Scientist: The target is small ribosomal subunit protein bS6 from Pseudomonadota: MALYEHVFLARQDLSQSQVDALAAAATEIVESNQGKVTKTETWGLKNLAYKIKRNRKAHFVMLNIECAGDVVAELERQTQINEDVIRYMTIRVDEHETGPSVMMRKNDRDQRRRRDREN

The starting design is a 64-residue minibinder: LNFSILEYLSPSQLKYLASLEPDEESFELFKNVVDFFAQASGIEEKMSEKEALELYEQFKKENQ

Structure prediction before any mutation:
């Protein structure tokens, strides 16, 4: 058993409901194999620095995972064949963050700034 | 360290990457993780191999 952070990018043309379904599917793979997803963050639709599979933007989703290494392998195998996911990355960590990620804090600041300027 | 791309990585990711022995596999992992988050930041240029190595050497120096 080890701790991981798993981030995936979904096609820009998905609805939020479809993105949430992708996060739920990833969670099901982990939890049906005796793992645990302890945090899910949706970082929103973001511009990409360069295109991936003709997408200029992507939906970013992050999962904090506790599982065996072979469960990560299965998660990545299923993610790789999922046509709605255009990129993913899993990194082992020794501990998970207890609060919102850097990306969530940047999103909150951006949303607040936009609302303050919005008519 | 003034390389702003590392601000997009979580403290846990940075700590894990810093803990690895500096070998080719650890450098490739570092490079792949940084490139992944460079896309999220909107940085328009992909790092060259030389730029990635310079960043990695600076990262390891600051985290010994």
């Amino acid at each position: 058993m080890a701790l991981y952070e798993h981030v995936f990018l979904a096609r820009q043309d998905l609805s939020q409901s479809q993105v949430d379904a992708l996060a739920a599917a990833a969670t099901e793979i982990v939890e049906s194999n005796q793992g645990k997803v302890t945090k899910t963050e949706t970082w929103g639709l973001k511009n990409l620095a360069y295109k991936i599979k003709r997408n200029r933007k992507a939906h970013f989703v992050m999962l904090n995972i506790e599982c065996a290494g072979d469960v990560v392998a299965e998660l990545e195998r299923q993610t790789q064949i999922n046509e709605d996911v255009i990129r993913y990355m899993t990194i082992r960590v020794d501990e998970h963050e207890t609060g919102p990620s850097v990306m969530m804090r940047k999103n909150d600041r951006d949303q607040r700034r936009r609302r303050d300027r919005e008519n | 360290l003034n390389f702003s791309i590392l601000e997009y990585l979580s403290p846990s990711q940075l700590k894990y990457l810093a803990s690895l022995e500096p070998d080719e596999e650890s450098f490739e992992l570092f490079k792949n993780v940084v490139d992944f988050f460079a896309q999220a930041s909107g940085i328009e240029e992909k790092m060259s191999e030389k730029e990635a190595l310079e960043l990695y050497e600076q990262f390891k120096k600051e985290n010994q």

Where does it sit?

Colleague: Binder helix 3 lies across a sheet carrying target V7, L9, F60, R87 and M89, and reaches the loop around target Y50. Helix 2 meets target I91 and the acidic loop after it, while helix 1 faces target M103 and K106. Nothing here is measured: the structures and all effects on binding are computed.

Scientist: What does Y16→R do in binder helix 2?

Colleague: It scores level with the start, which remains our template, the best design so far. Tyrosine rests against target I91, R92 and V93. Arginine keeps only R92, a like charge, and forms a salt bridge with target D94, while binder K15 loses its bridge to target E95. These effects may cancel.

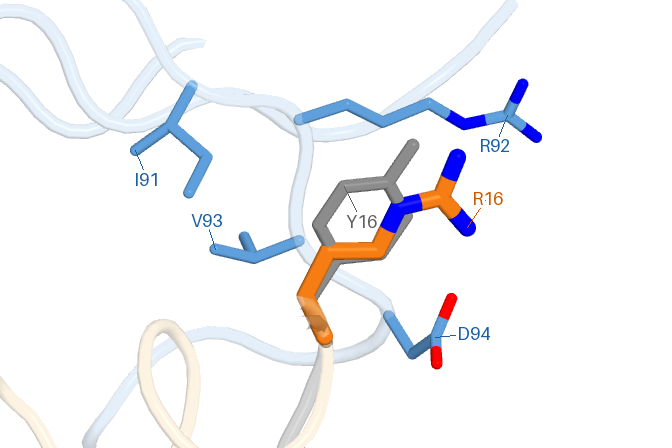
Y16→R beside target I91, R92, V93 and D94, with the old side chain gray, the new one orange and target residues blue. Each close-up shows one of several predicted models, with close polar atoms joined by dashes; the discussion ignores those that don't recur across predictions.

Scientist: And E44→K, in the binder loop after helix 3?

Colleague: The calculation has no real preference. Either side chain only grazes target A49, so charge here probably matters little.

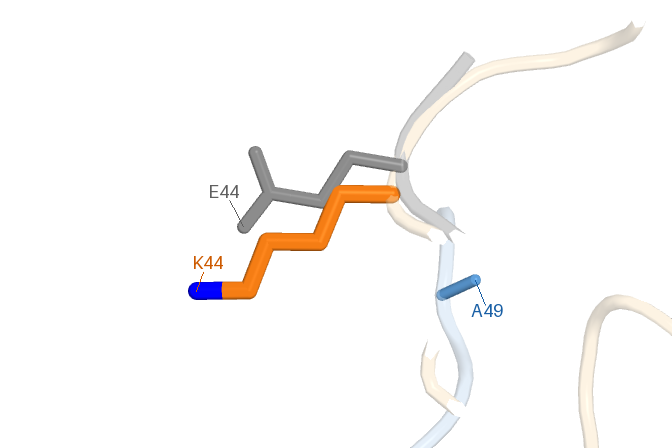
E44→K near target A49.

Scientist: What about shortening a helix 3 side chain with Q39→N?

Colleague: Predicted binding is about the same. Asparagine gives up contact with target I52 and a hydrogen bond to target R87. It stays against target L48 and Y50 and adds a hydrogen bond to the backbone of target A49, which may compensate.

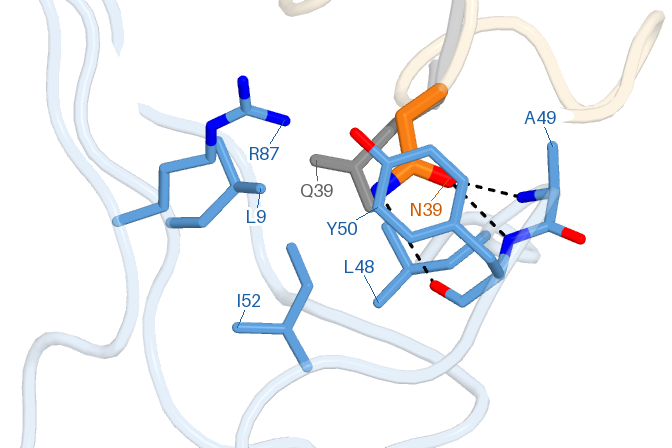
Q39→N with target L48, A49, Y50, I52 and R87.

Scientist: How does E7→D fare in helix 1?

Colleague: It brings neither a predicted gain nor a loss. Both residues are acidic, and both merely brush target V102.

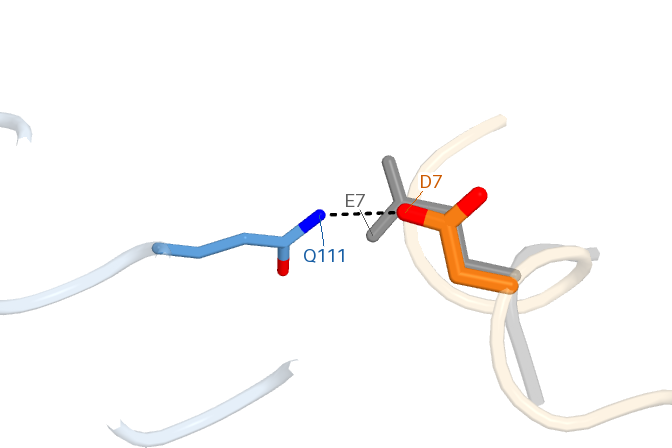
E7→D with target Q111.

Scientist: Suppose helix 2 takes L17→W.

Colleague: That is strongly disfavored by the calculation. Leucine sits against target I91, but the tryptophan design cannot be placed reliably on the target, so there are no new contacts to compare. The large indole may simply not fit.

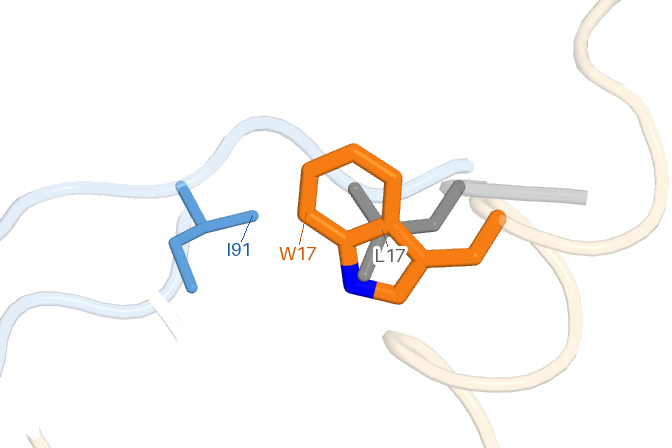
L17→W beside target I91.

Scientist: And A40→V in helix 3?

Colleague: It scores alongside the template. Valine keeps alanine's contact with target F60 and also reaches target M103. There seems to be room for a slightly larger side chain, without much reward.

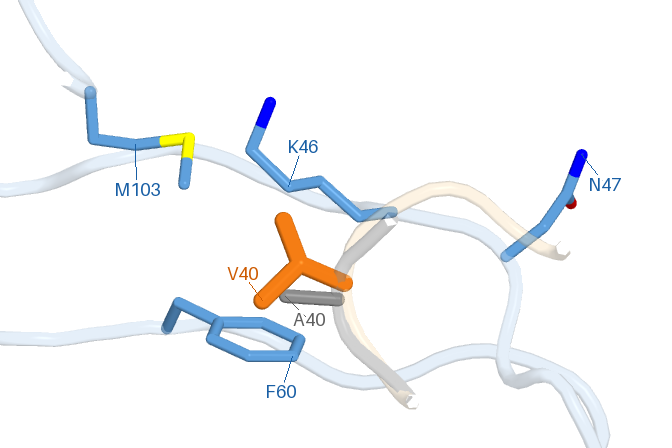
A40→V among target K46, N47, F60 and M103.

Scientist: What does D35→E do on that helix?

Colleague: It is expected to make little difference. Aspartate forms a hydrogen bond with target Y50 and a salt bridge with target R87, whereas glutamate finds no lasting partner. Binder Q39 gains contact with R87, but the contacts do not fully explain the tolerance.

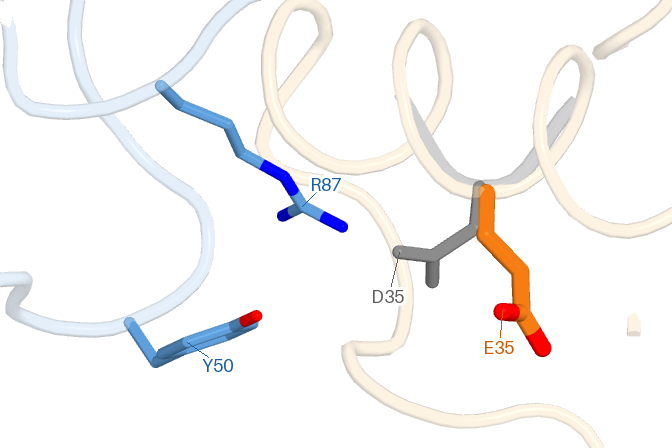
D35→E with target Y50 and R87.

Scientist: What about P11→K, at the start of helix 2?

Colleague: The prediction hardly moves. Lysine touches target E97 as proline does. Neighboring binder S12 loses its hydrogen bonds to E97, suggesting that those contribute little.

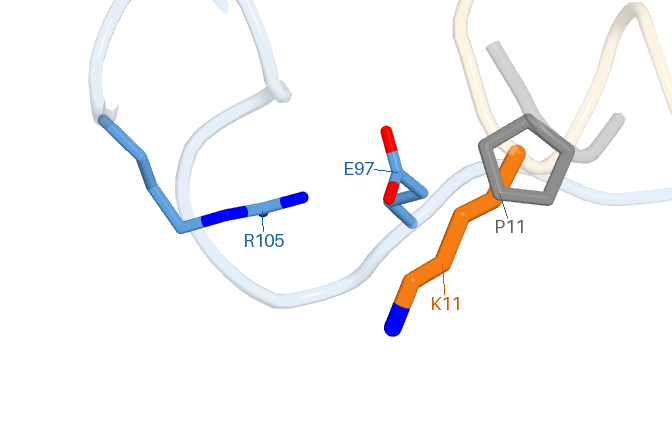
P11→K with target E97 and R105.

Scientist: How does F36→I fare in helix 3?

Colleague: It is a large predicted gain, and this design becomes the template. Phenylalanine lies on the sheet against target V7, L9, R87, Y88 and M89, and isoleucine keeps all but L9 in this model. Binder N32 now forms hydrogen bonds to target R87 and the backbone of target Y88, and binder K15 pairs with target D94. The smaller, still hydrophobic side chain may let the helix settle better on the sheet. That apparently outweighs binder Y8, S10 and P11 losing their respective contacts with target M103, E5 and E97.

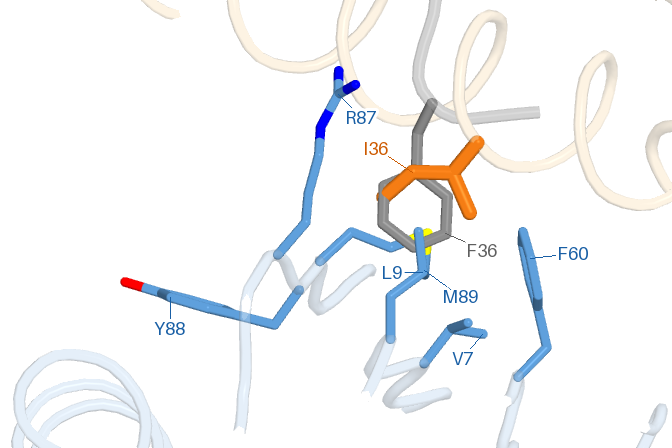
F36→I against target V7, L9, F60, R87, Y88 and M89.

Scientist: With I36 in place, what does S41→A do late in helix 3?

Colleague: It scores about even with the new template and is not kept. Serine scarcely reaches target M103 and K106. Alanine rests against both, its backbone forms a hydrogen bond with K106, and binder Y8 regains M103. The contacts do not explain why this earns nothing.

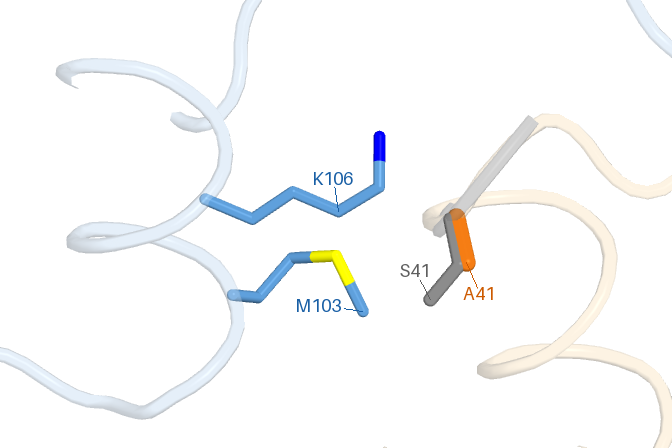
S41→A beside target M103 and K106.

Scientist: And Q13→A in helix 2?

Colleague: That is predicted to improve binding, so A13 joins I36 in the template. Glutamine touches target I91 and E5, with a hydrogen bond to the latter. Alanine keeps only I91, but binder S10 recovers its own hydrogen bond to E5. Binder S12 also bonds to the backbone of target E95, and binder Y8 returns to target M103. A small residue that favors helices plausibly lets its neighbors sit better.

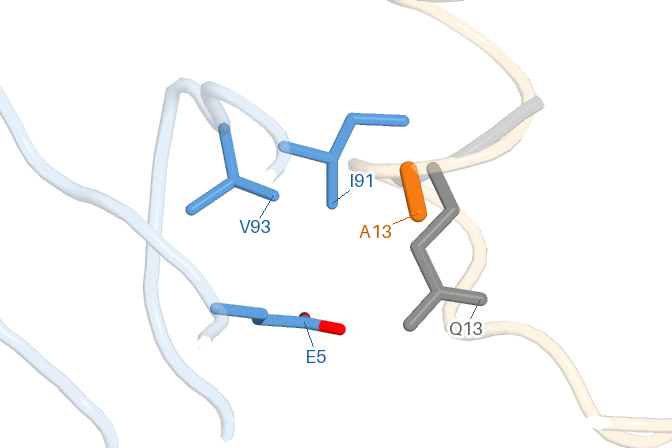
Q13→A with target E5, I91 and V93.

Scientist: What happens next door with S12→D?

Colleague: It scores far below the template. Serine touches target V93 and forms hydrogen bonds to target D94 and the E95 backbone. Aspartate stays against that loop but loses those bonds and brings a negative charge close to target E5 and E95. Repulsion and the loss of a hydrogen bond donor are the likely causes. Binder Y8, F37 and Q39 also shed hydrophobic contacts.

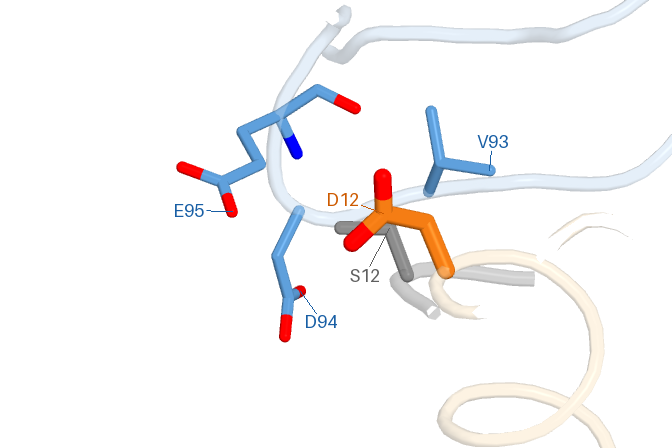
S12→D beside target V93, D94 and E95.

Scientist: Back in helix 3, what about I36→W?

Colleague: It is expected to hurt badly. In the current template, isoleucine touches target V7, L9, R87, Y88 and M89, and tryptophan adds target F8 and F60. Yet binder N32 loses its hydrogen bonds and binder K15 its salt bridge, the very interactions that appear with F36→I. Both aromatic residues score far below isoleucine, so a bulky ring may prop the helix in a poorer position, however much it touches.

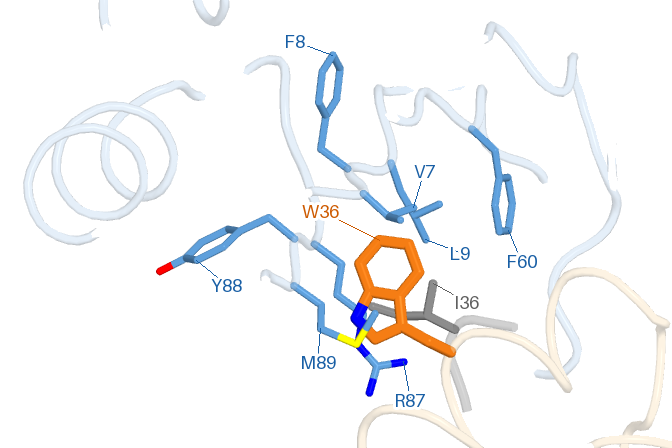
I36→W against target V7, F8, L9, F60, R87, Y88 and M89.

Scientist: What does reversing a helix 1 charge with E7→K do?

Colleague: Computed binding is essentially unchanged. In this template the glutamate forms a salt bridge with target K106, while lysine only skims target V102. The backbone of binder S41 picks up a hydrogen bond to K106, which may offset the loss, or the bridge may be worth little.

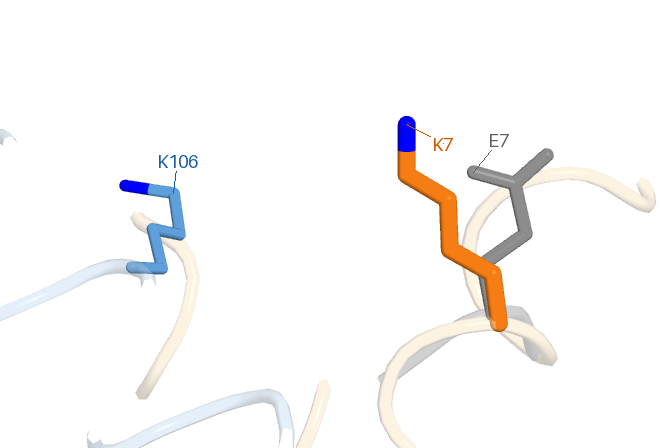
E7→K near target K106.

Scientist: And K15→R in helix 2?

Colleague: The calculation rates them about equally, so lysine stays. Arginine preserves the salt bridge with target D94 and adds one with target E95. Competition from water may leave the extra pairing with little net value.

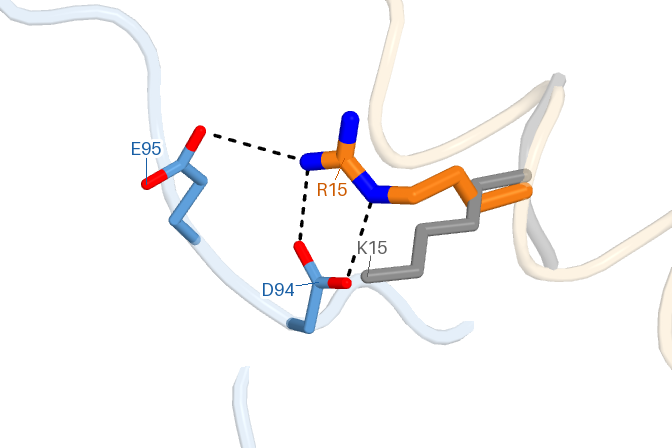
K15→R with target D94 and E95.

Scientist: How does Q39→F fare in helix 3?

Colleague: It is predicted to impair binding. Phenylalanine keeps glutamine's contacts with target L48, A49, Y50 and F60 and adds target I52, but the hydrogen bond to the A49 backbone disappears. Binder L17 also loses target I91, and binder F37 loses target V7. Since asparagine is tolerated in the starting design, this loop may prefer a polar amide to a bulky ring.

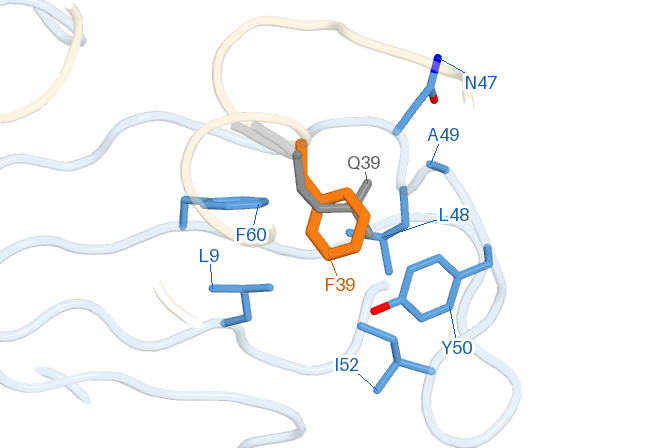
Q39→F among target L48, A49, Y50, I52 and F60.

Scientist: Which design comes out best overall?

Colleague: The one carrying F36→I and Q13→A, which scores far above the start and has a confidently predicted interface: LNFSILEYLSPSALKYLASLEPDEESFELFKNVVDIFAQASGIEEKMSEKEALELYEQFKKENQ

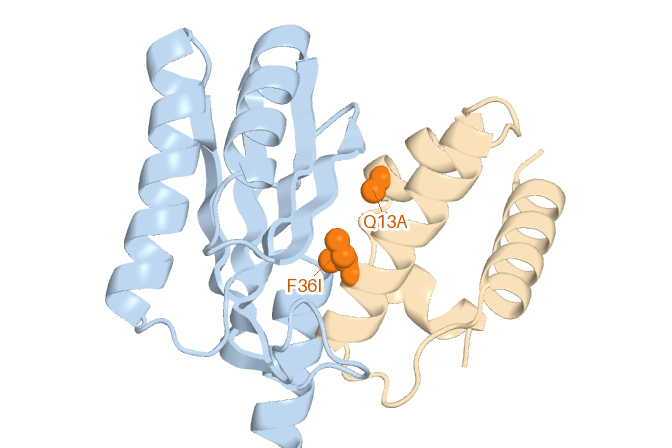
The final complex, with the target pale blue, the binder pale orange and the changed side chains, A13 and I36, as orange spheres.

Scientist: So what does this target want from a binder?

Colleague: The predictions favor a hydrophobic center with carefully sized side chains: a compact, branched residue at binder position 36, over target V7, L9 and M89, with a small residue at 13 and leucine at 17 against target I91. Binder Y8, V33, F37 and A40 extend that surface, though only A40 is varied here.

Around the center, they favor a small, neutral hydrogen bond donor at binder position 12, facing the acidic loop, and an amide at 39, beside the backbone of target A49. Hydrogen bonds from binder S10 and N32 accompany the predicted gains, while individual salt bridges from binder positions 7 and 35 appear dispensable. They disfavor aromatic rings at 36 and 39, tryptophan at 17 and negative charge at 12. Extra contact at one position is not expected to help when it disturbs the fit elsewhere.